# Substitutions in an antibody Fv modelled against a Paracoccus TetR/AcrR family transcriptional regulator

The target is a TetR/AcrR family transcriptional regulator from Paracoccus.

Target sequence (residues cited without a prefix): MISTAPQSGRPRRTDPDAALETAMKLFWAEGYDGASVARLSQAMGVPKASLYRDHGDKRGLFMAAIDRYARLRVPAVLRVLERPGPPAKVLEGFLLAVIDLGTADPRTPGCLVACVLAEAAGADLGLRQEFRRRLHQMDDAILTCLRRFPPGTLATAPEALAPVVAATARGLMTQARAGEKPIALQSVARTAAMLWCNDPSPSRE

Starting Fv (heavy chain H: and light chain L:, each numbered sequentially): VH: EVQLQESGPGLVKPSQSLSLTCTVTGYSITGLHDWNWLRQLPGNKLEWMGYIWVTGDAYYNPSLKRRISITRDTSKNQFFLQLNSVTTEDTATYYCARASIGFGFALDYWGQGTSVTVSS VL: DIQMTQTTSSLSASLGDRVTISCRASQDIVKLLNWYQQKPDGTVKLLIYYANQLHSGVPSRFSGSGSGTDYSLTISNLDQDDIATYFCQQSLTDLFTFGGGTKLEIK

Backbone model:
């Protein structure tokens, strides 16, 4: 495929996928209420009328941004749980991946779901339902991964542990949102992972 | 700021083992990301060989898994490739690279590459 | 295995042109598609990750697009420094696979 023609003027359209990425990052940085439609329109490079036509309203755009985050950023972190290794090291790796997602860009600290959607959910029943759905999906994904480990290698049953792992990940995201340095958060990840795992005694037959 | 550099012999005899070192500066190999070996065979064929990651465990391309070993020395911030029982078909340029989990496992930093010839 | 195909192995264009390099995956890779530039001296750099996100330090005249199985890299205002071979790669699974490369030459 060859396309040949230098663009001599300014571009006349914005890639919708790139515009949605920009909106996602603005909501992530500034929160739902802090990201006005005017600011979103300007940052995305689209007129307000196009934003309303394509997404309905700010809430519709935010829902699309949440979906993008869940499709493109969250799976990479969850994939870490599926990797080979001792449970304690895999769980530490997972929490390190959570910390990296929450601290890699200081302009977008923390989690779009656990921090930004959580705050917005307080005043909007539809966003509260979305928040609950995303939390449930995360807990279920973690549970599926924990069930891969041999019996007795986790400190408690996978069904009891998965909510604890999820809550810890959310707490690390809250600390990242507050500006905590990655090194301090990494100590939490190591300690938590050690507490969650046994080295089963072979003397019990 | 993160830099990777391959080192090792440029010539290896058939049936022997190929051993390469990747020296990493600007980032700890005990951190999150994956530390990969790749090679470029004749005809621009890039092949992923395997990685080692935070657990110290390695994961290998199935096509190589009986011959390959990836290990590390965290005190020197180095990781290593060993490819056993080489043939002339293992003649390639070898790269080490970091896969950034935060960027969807994109290989965001590469070594400069080292040419290895397998011949008598 | 996910096969990555770049059907054009070589591409010639003039300075200042806009060129597009295509890449096809054997299954939906959900935009987990990366682009790399290999210079004639063998050095490799990441250009694009997540199909359309520029890596740090990459000029804005590079752009990526696509979804599902079909992806492309566009280079606008072609410069002499853009003479290289371009590879796509999927990172949906840990078994990374690459396209065969597209060599870009200046007429």
């Amino acid at each position: 495929m060859i396309s040949t023609a230098p663009q001599s003027g300014r571009p006349r359209r914005t890639d919708p996928d790139a515009a949605l990425e920009t909106a996602m990052k603005l909501f992530w940085a500034e929160g739902y209420d802090g990201a006005s439609v005017a600011r979103l329109s300007q940052a995305m490079g689209v007129p307000k009328a196009s934003l309303y036509r394509d997404h309905g309203d700010k809430r519709g755009l935010f829902m699309a941004a949440i979906d993008r985050y869940a499709r493109l950023r969250v799976p990479a972190v969850l994939r870490v749980l599926e990797r080979p290794g001792p449970p304690a090291k895999v769980l530490e790796g997972f929490l390190l991946a959570v910390i990296d997602l929450g601290t890699a860009d200081p302009r977008t600290p923390g989690c779009l779901v656990a921090c930004v959607l959580a705050e917005a959910a307080g005043a909007d029943l539809g966003l509260r339902q979305e928040f609950r759905r995303r939390l449930h999906q995360m807990d279920d994904a973690i549970l599926t991964c924990l069930r891969r480990f041999p019996p007795g290698t986790l400190a408690t049953a996978p069904e009891a542990l998965a909510p604890v792992v999820a809550a810890t990940a959310r707490g690390l995201m809250t600390q990242a949102r507050a500006g905590e340095k990655p090194i301090a958060l990494q100590s939490v990840a190591r300690t938590a992972a050690m507490l969650w795992c046994n080295d089963p005694s072979p003397s019990r037959e | 700021e993160v830099q990777l550099q391959e080192s090792g012999p440029g010539l290896v005899k058939p049936s022997q083992s190929l051993s390469l070192t990747c020296t990493v500066t600007g980032y700890s190999i005990t951190g999150l990301h994956d530390w990969n070996w790749l090679r470029q065979l004749p005809g621009n064929k890039l092949e992923w060989m395997g990685y080692i990651w935070v657990t110290g465990d390695a994961y290998y391309n199935p096509s190589l898994k009986r011959r390959i070993s990836i290990t590390r020395d965290t005190s020197k911030n180095q990781f290593f490739l060993q490819l056993n029982s080489v043939t002339t078909e293992d003649t390639a340029t070898y790269y080490c690279a970091r896969a950034s989990i935060g960027f969807g496992f994109a290989l965001d930093y590469w070594g400069q590459g080292t040419s290895v010839t397998v011949s008598s | 295995d996910i096969q990555m195909t770049q059907t054009t192995s070589s591409l010639s264009a003039s300075l200042g042109d806009r060129v597009t390099i295509s890449c096809r995956a054997s299954q939906d890779i959900v935009k987990l598609l990366n682009w790399y530039q290999q210079k004639p001296d063998g050095t490799v750099k990441l250009l694009i990750y997540y199909a359309n996100q520029l890596h740090s330090g990459v000029p804005s005249r590079f752009s990526g697009s696509g979804s599902g199985t079909d992806y492309s890299l566009t280079i606008s205002n072609l410069d002499q420094d853009d003479i290289a071979t371009y590879f796509c790669q999927q990172s949906l699974t840990d078994l990374f696979t690459f396209g065969g490369g597209t060599k870009l030459e200046i007429k």

All structures and effects are computational predictions, judged from interface scores rather than by experiment.

## Contacts with Arg83, Arg68 and Asp100

H:p.Tyr51Gln replaces a CDR-H2 tyrosine that packs against Arg83 and hydrogen-bonds to it. The mutant ranks higher than the starting Fv and becomes the parent sequence. The glutamine only grazes Arg83, while H:Trp53 trades Val80 for Pro84 and H:Ile101 reaches Ala97. Any benefit may come from this neighbouring repacking.

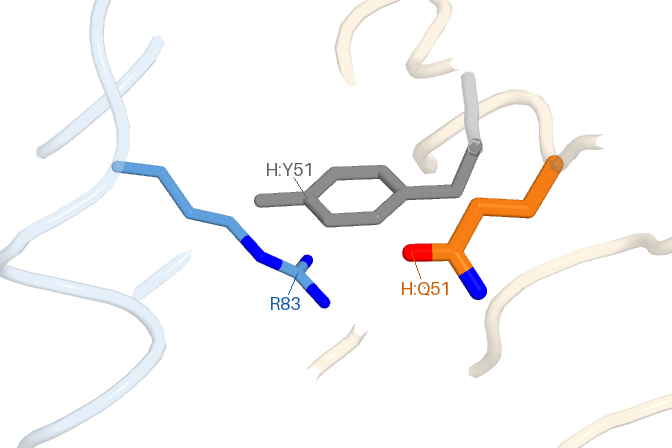
H:p.Tyr51Gln beside Arg83, with the old side chain gray, the new one orange and target residues blue. The close-ups each come from a single predicted structure, whose polar contacts are dashed; the discussion ignores those that don't recur across predictions.

L:p.Lys31Gln changes a CDR-L1 lysine that forms a salt bridge with Asp17 and touches Leu72, but also lies near the positive Arg68. It is superior by the score and is carried forward. The glutamine hydrogen-bonds to Arg68, suggesting that relief of charge repulsion outweighs the lost salt bridge.

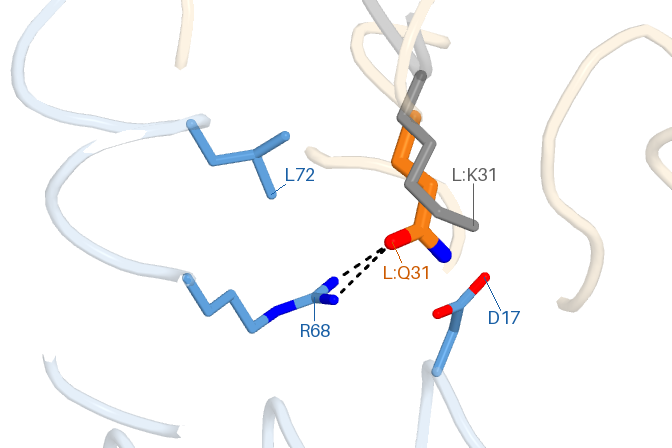
L:p.Lys31Gln with Asp17, Arg68 and Leu72.

H:p.Leu32Ser + H:p.Gln51Tyr + H:p.Thr55Gly + L:p.Leu92Lys alters three loops. H:Leu32 packs against Leu96, Ile99 and Asp100, H:Gln51 grazes Arg83, H:Thr55 rests on Lys89, and the L:Leu92 backbone bonds to Arg79. The combination ranks higher and becomes the parent sequence. H:Ser32 hydrogen-bonds to Asp100, the restored H:Tyr51 recovers its Arg83 contacts, H:Gly55 largely leaves Lys89, and L:Lys92 keeps the backbone bond. H:Tyr27 also gains a bond to Gln186. Better polar pairing is plausible, but no single substitution can be credited.

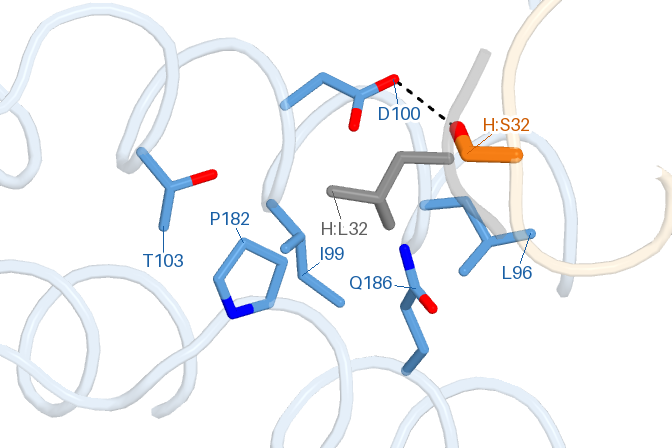
H:p.Leu32Ser with Leu96, Ile99, Asp100 and Gln186.

H:p.His33Tyr + H:p.Trp53Asp + H:p.Phe103Leu + L:p.Lys92Arg replaces residues that respectively bond to Asp100, pack on Arg83, pack on Ala104 and bond to Arg79 through the backbone. This mutant is far inferior by the score. H:Tyr33 merely packs on Asp100, H:Ser32 loses its bond there, and H:Asp53 scarcely reaches Arg83. The Ala104 and Arg79 contacts survive. Together, the losses probably outweigh a new salt bridge from H:Asp57 to Lys89.

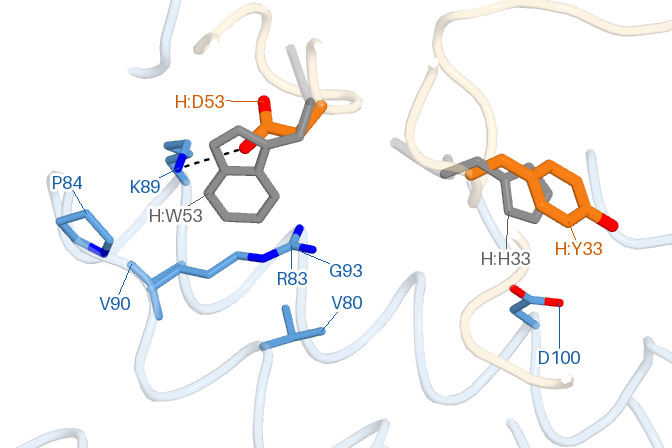
H:p.Trp53Asp and H:p.His33Tyr with Val80, Arg83, Lys89 and Asp100.

## The helical surface from Leu72 to Val80

L:p.Val30Ser affects a CDR-L1 residue at the fringe of Leu72. The ranking is essentially unchanged, and the parent sequence stays. Serine is equally marginal, so this position seems to contribute little.

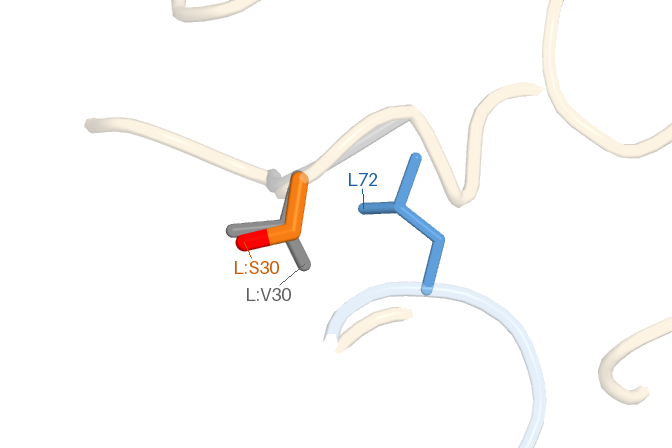
L:p.Val30Ser beside Leu72.

L:p.Ser91Tyr enlarges a CDR-L3 residue whose backbone hydrogen-bonds to Arg79. It is expected to hurt substantially. That bond persists, but those from L:Lys92 to Arg79, L:Gln31 to Arg68 and H:Ser32 to Asp100 disappear. Such scattered losses suggest that the bulky ring shifts the whole Fv.

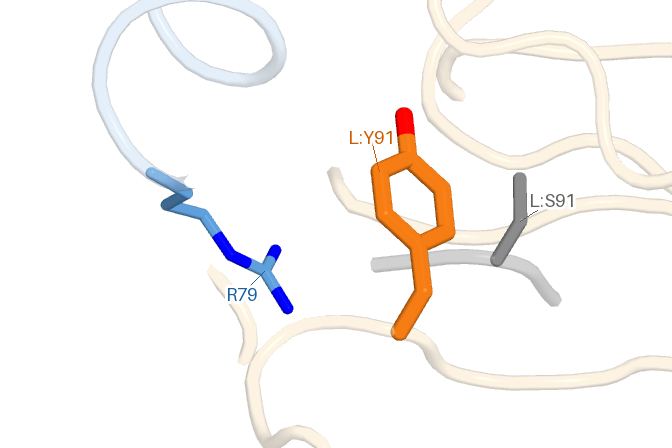
L:p.Ser91Tyr beside Arg79.

H:p.Ile101Met exchanges the CDR-H3 side chain lying against Val80 and Ala97. The mutant is level with the parent sequence and is not retained. Methionine keeps both contacts and adds Asp100, so this nonpolar patch appears to accept either hydrophobic shape.

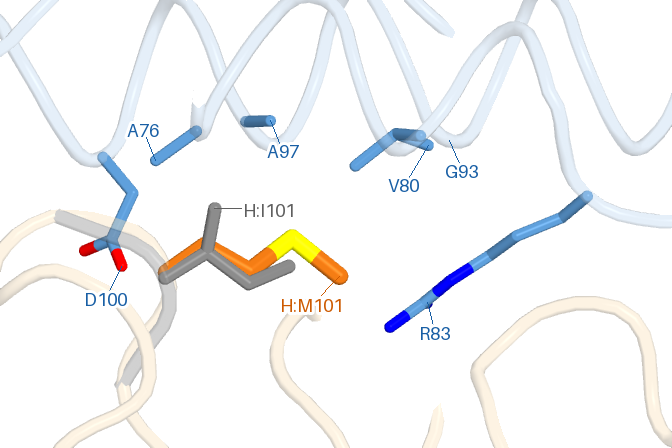
H:p.Ile101Met with Val80, Ala97 and Asp100.

L:p.Tyr49Arg + L:p.Tyr50Ile removes a framework tyrosine that skims Asp105 and a CDR-L2 tyrosine that packs on Arg73. The pair ranks much lower. L:Arg49 finds no stable partner, L:Ile50 packs on Leu72 instead, and the bonds from H:Ser32 to Asp100 and L:Gln53 to Lys25 are lost. Losing the ring against Arg73 may contribute, although the two effects cannot be separated.

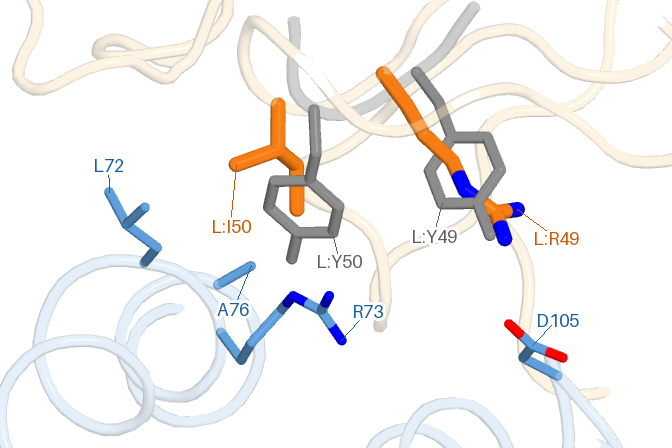
L:p.Tyr50Ile and L:p.Tyr49Arg with Leu72, Arg73, Ala76 and Asp105.

## Heavy-chain loops along Ala97 to Ala104 and Gln186

H:p.Gly31Trp + H:p.Trp53Tyr + H:p.Ile101Arg + L:p.Gln31Leu changes four contacting residues. The H:Gly31 backbone bonds to Gln186, H:Trp53 packs on Arg83, H:Ile101 covers Val80 and Ala97, and L:Gln31 bonds to Asp17 and Arg68. By the score, the mutant is greatly inferior. It cannot be placed reliably on the target, so its contacts offer no explanation. Added bulk at the glycine, charge on a nonpolar patch and lost hydrogen bonds are all possible causes.

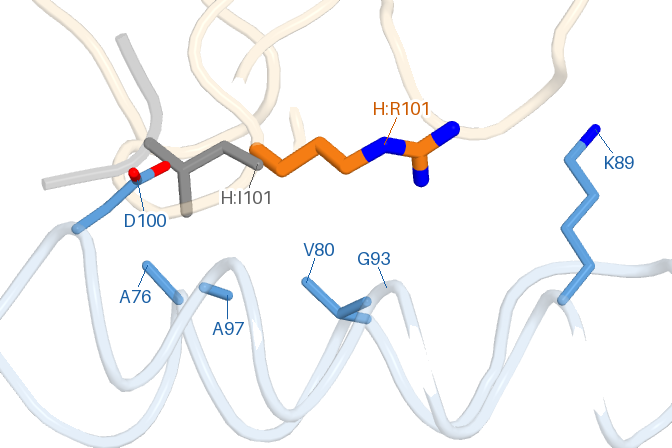
H:p.Ile101Arg with Val80, Ala97 and Asp100.

H:p.Gly31Ser + H:p.Ser32Leu + H:p.His33Gln + H:p.Phe103Leu rewrites three CDR-H1 residues, the first bonded to Gln186 and the others to Asp100, plus the CDR-H3 ring on Ala104. These changes are expected to hurt. H:Gln33 retains an Asp100 bond and H:Leu32 packs on Leu96, Ala97 and Asp100. However, H:Ser31 and H:Tyr27 make no bond to Gln186, and H:Leu103 has no steady contact. The added packing apparently fails to compensate.

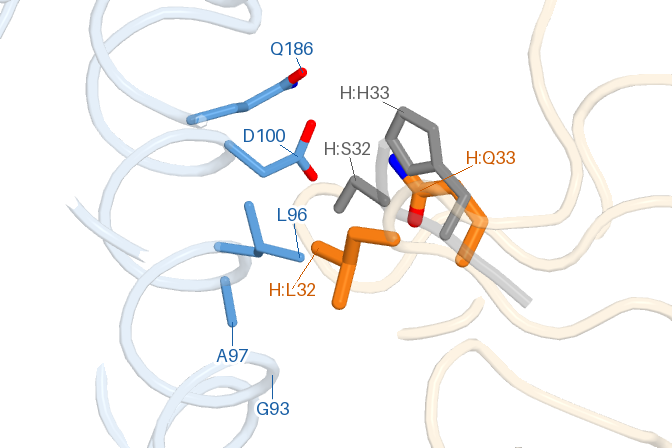
H:p.Ser32Leu and H:p.His33Gln with Leu96, Ala97, Asp100 and Gln186.

## Residues around Arg73, Arg79 and Asp100

L:p.Phe96His alters a CDR-L3 ring that only brushes Arg79. The score shows no clear difference, and the substitution is dropped. Histidine makes no lasting target contact, and a new salt bridge from L:Asp94 to Arg83 brings no evident benefit.

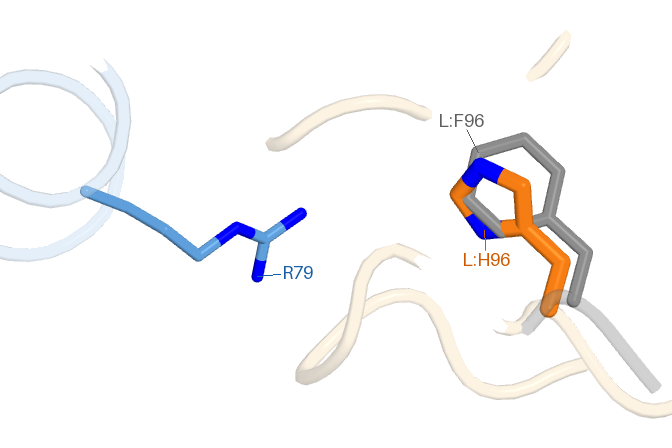
L:p.Phe96His beside Arg79.

L:p.Tyr50Asn replaces the ring on Arg73, this time alone. The mutant ranks lower. Asparagine hardly reaches Arg73, H:Ile101 moves from Val80 to Ala76, and CDR-H3 backbone bonds to Asp100 replace the one from H:Ser32. Taken with the isoleucine mutant, this suggests that Arg73 favors a broad aromatic face.

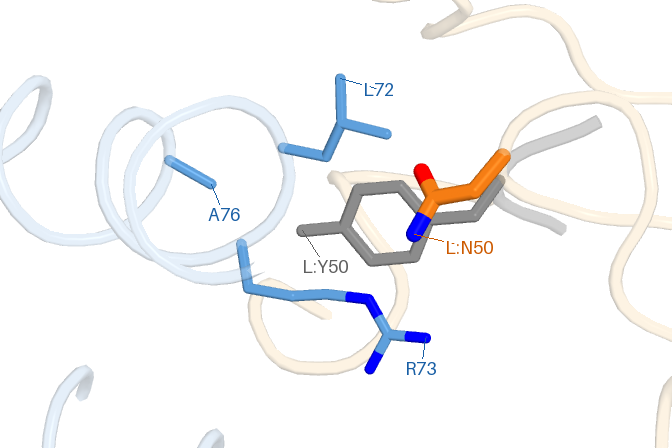
L:p.Tyr50Asn with Leu72, Arg73 and Ala76.

H:p.Gly102Asn adds a side chain where CDR-H3 passes lightly over Asp100, Leu101 and Ala104. A large drop in rank follows. Asparagine bonds to the backbones of Asp100 and Leu101, but H:Ile101 leaves Val80, H:Phe103 leaves Ala104 and H:Tyr27 loses Gln186. Glycine's small size or flexibility probably lets the loop sit close to the helix.

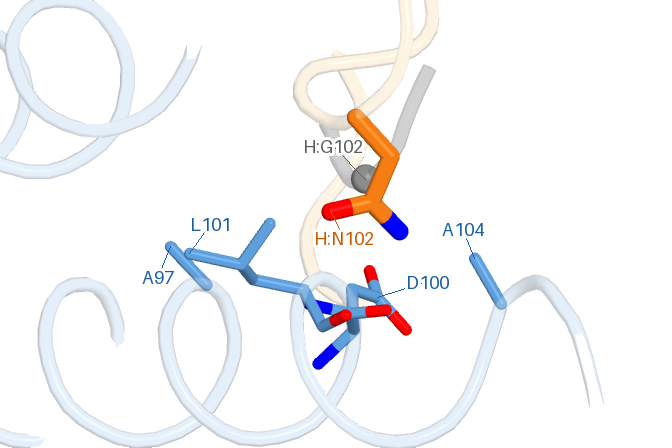
H:p.Gly102Asn with Ala97, Asp100, Leu101 and Ala104.

H:p.Phe105Gln replaces the CDR-H3 ring packed against Ala76 and Arg79. The result is inferior by the score. Glutamine still touches Ala76 and hydrogen-bonds to Arg79, but H:Ile101 slips off Val80, and the bonds from H:Ser32 to Asp100 and L:Gln53 to Glu21 break. Aromatic packing seems more useful here than an extra polar contact.

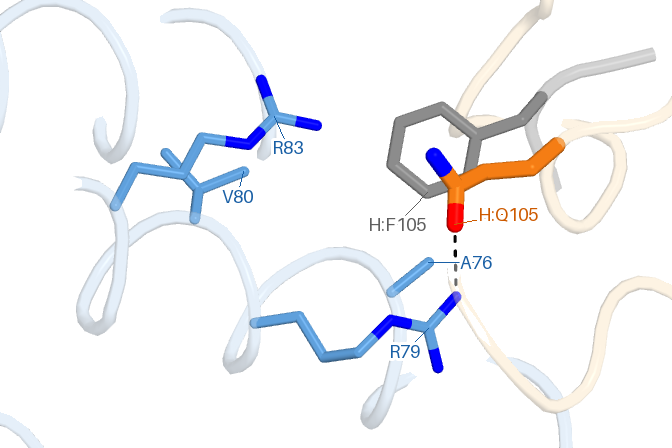
H:p.Phe105Gln with Ala76, Arg79, Val80 and Arg83.

L:p.Thr93Ile changes a CDR-L3 residue at the edge of Arg79. It is expected neither to help nor to hurt, and the parent sequence stands. Isoleucine remains just as peripheral, which probably explains the tolerance.

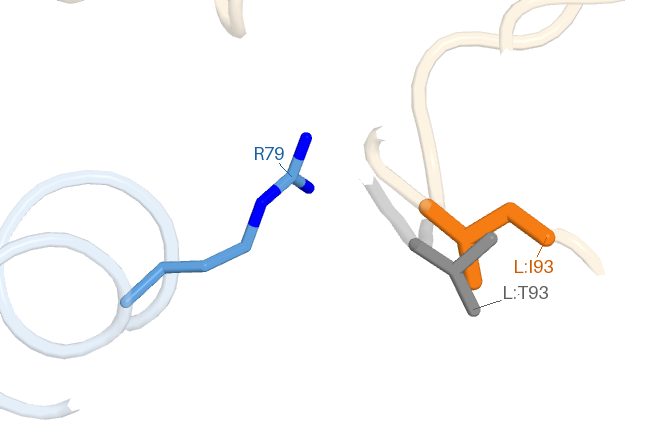
L:p.Thr93Ile beside Arg79.

H:p.His33Arg lengthens a CDR-H1 side chain that hydrogen-bonds to Asp100. This mutant ranks below the parent sequence. Despite its complementary charge, arginine scarcely contacts Asp100, and H:Ser32 also loses its bond as the CDR-H3 backbone takes over. Fit appears to matter more than charge at this position.

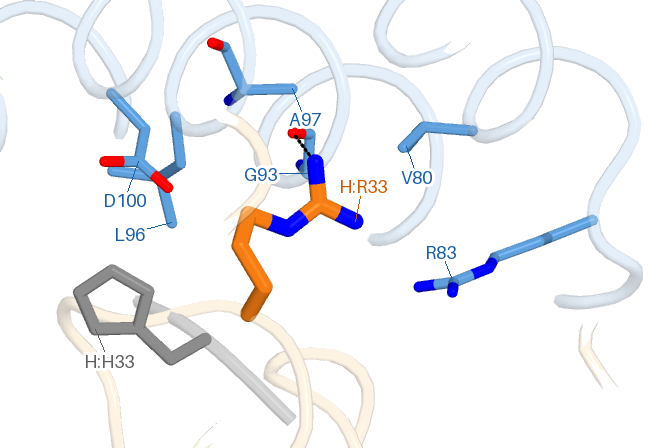
H:p.His33Arg with Leu96, Ala97 and Asp100.

## The acidic patch at Asp17 and Glu21

H:p.Ser100Asn + L:p.Asn52Gln changes a CDR-H3 residue with no steady target contact and a CDR-L2 residue just within reach of Asp17, Glu21 and Arg68. The pair is superior by the score and is kept. H:Asn100 still makes no stable contact, whereas L:Gln52 hydrogen-bonds to Asp17 and packs on Glu21. The longer reach of glutamine is a plausible cause, but an indirect effect of H:Asn100 cannot be excluded.

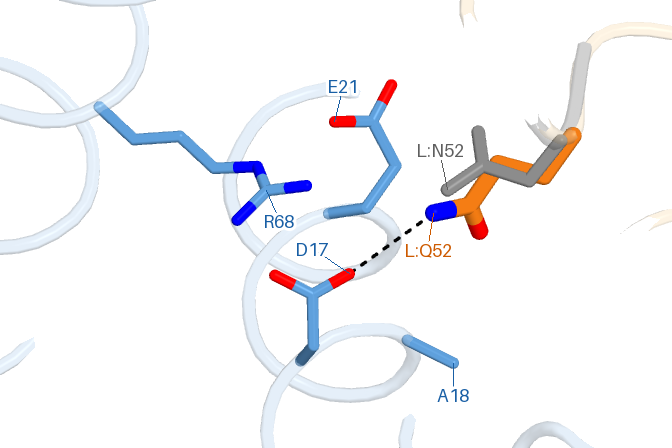
L:p.Asn52Gln with Asp17, Ala18, Glu21 and Arg68.

## What the predictions favor

This last mutant is the best overall, ranking far above the starting Fv with a confidently predicted interface. Its net changes are H:p.Leu32Ser + H:p.Thr55Gly + H:p.Ser100Asn + L:p.Lys31Gln + L:p.Asn52Gln + L:p.Leu92Lys.

Final Fv: VH: EVQLQESGPGLVKPSQSLSLTCTVTGYSITGSHDWNWLRQLPGNKLEWMGYIWVGGDAYYNPSLKRRISITRDTSKNQFFLQLNSVTTEDTATYYCARANIGFGFALDYWGQGTSVTVSS VL: DIQMTQTTSSLSASLGDRVTISCRASQDIVQLLNWYQQKPDGTVKLLIYYAQQLHSGVPSRFSGSGSGTDYSLTISNLDQDDIATYFCQQSKTDLFTFGGGTKLEIK

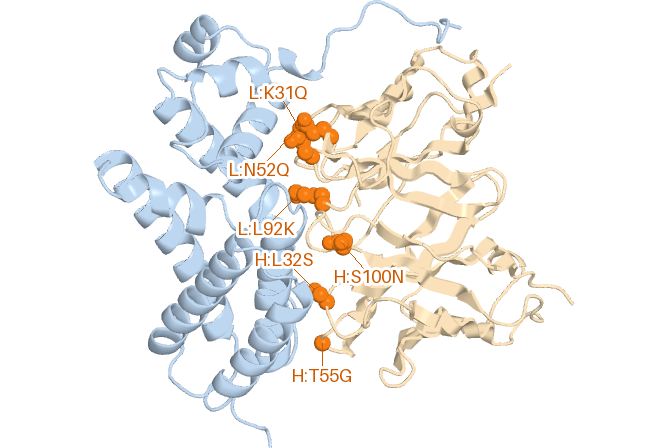
The final complex, with the target pale blue, the binder pale orange and side chains that differ from the start as orange spheres.

The predictions favor neutral polar side chains against the mixed charges of Asp17, Glu21, Lys25 and Arg68, supplied by L:Gln31, L:Gln52 and L:Gln53. At Asp100 they favor H:Ser32 beside H:His33. The serine's hydrogen bond is missing in many lower-ranking mutants, although it is never tested in isolation. Nearby, H:Tyr27 and the H:Gly31 backbone engage Gln186.

Aromatic rings are favored at L:Tyr50 against Arg73 and at H:Phe105 against Ala76 and Arg79, while Val80 and Ala97 suit isoleucine or methionine at H:101. Arg79 also pairs with L:Asp94 and the CDR-L3 backbone. Arg83 meets H:Asp34, H:Trp53 and H:Tyr51, though that tyrosine is replaceable in the starting Fv.

The features to avoid are positive charge at L:31 beside Arg68, arginine at H:33, small polar replacements for the rings at L:50 and H:105, and added bulk at L:Ser91 or H:Gly102. A new local contact is expected to help only if the rest of the interface stays in place.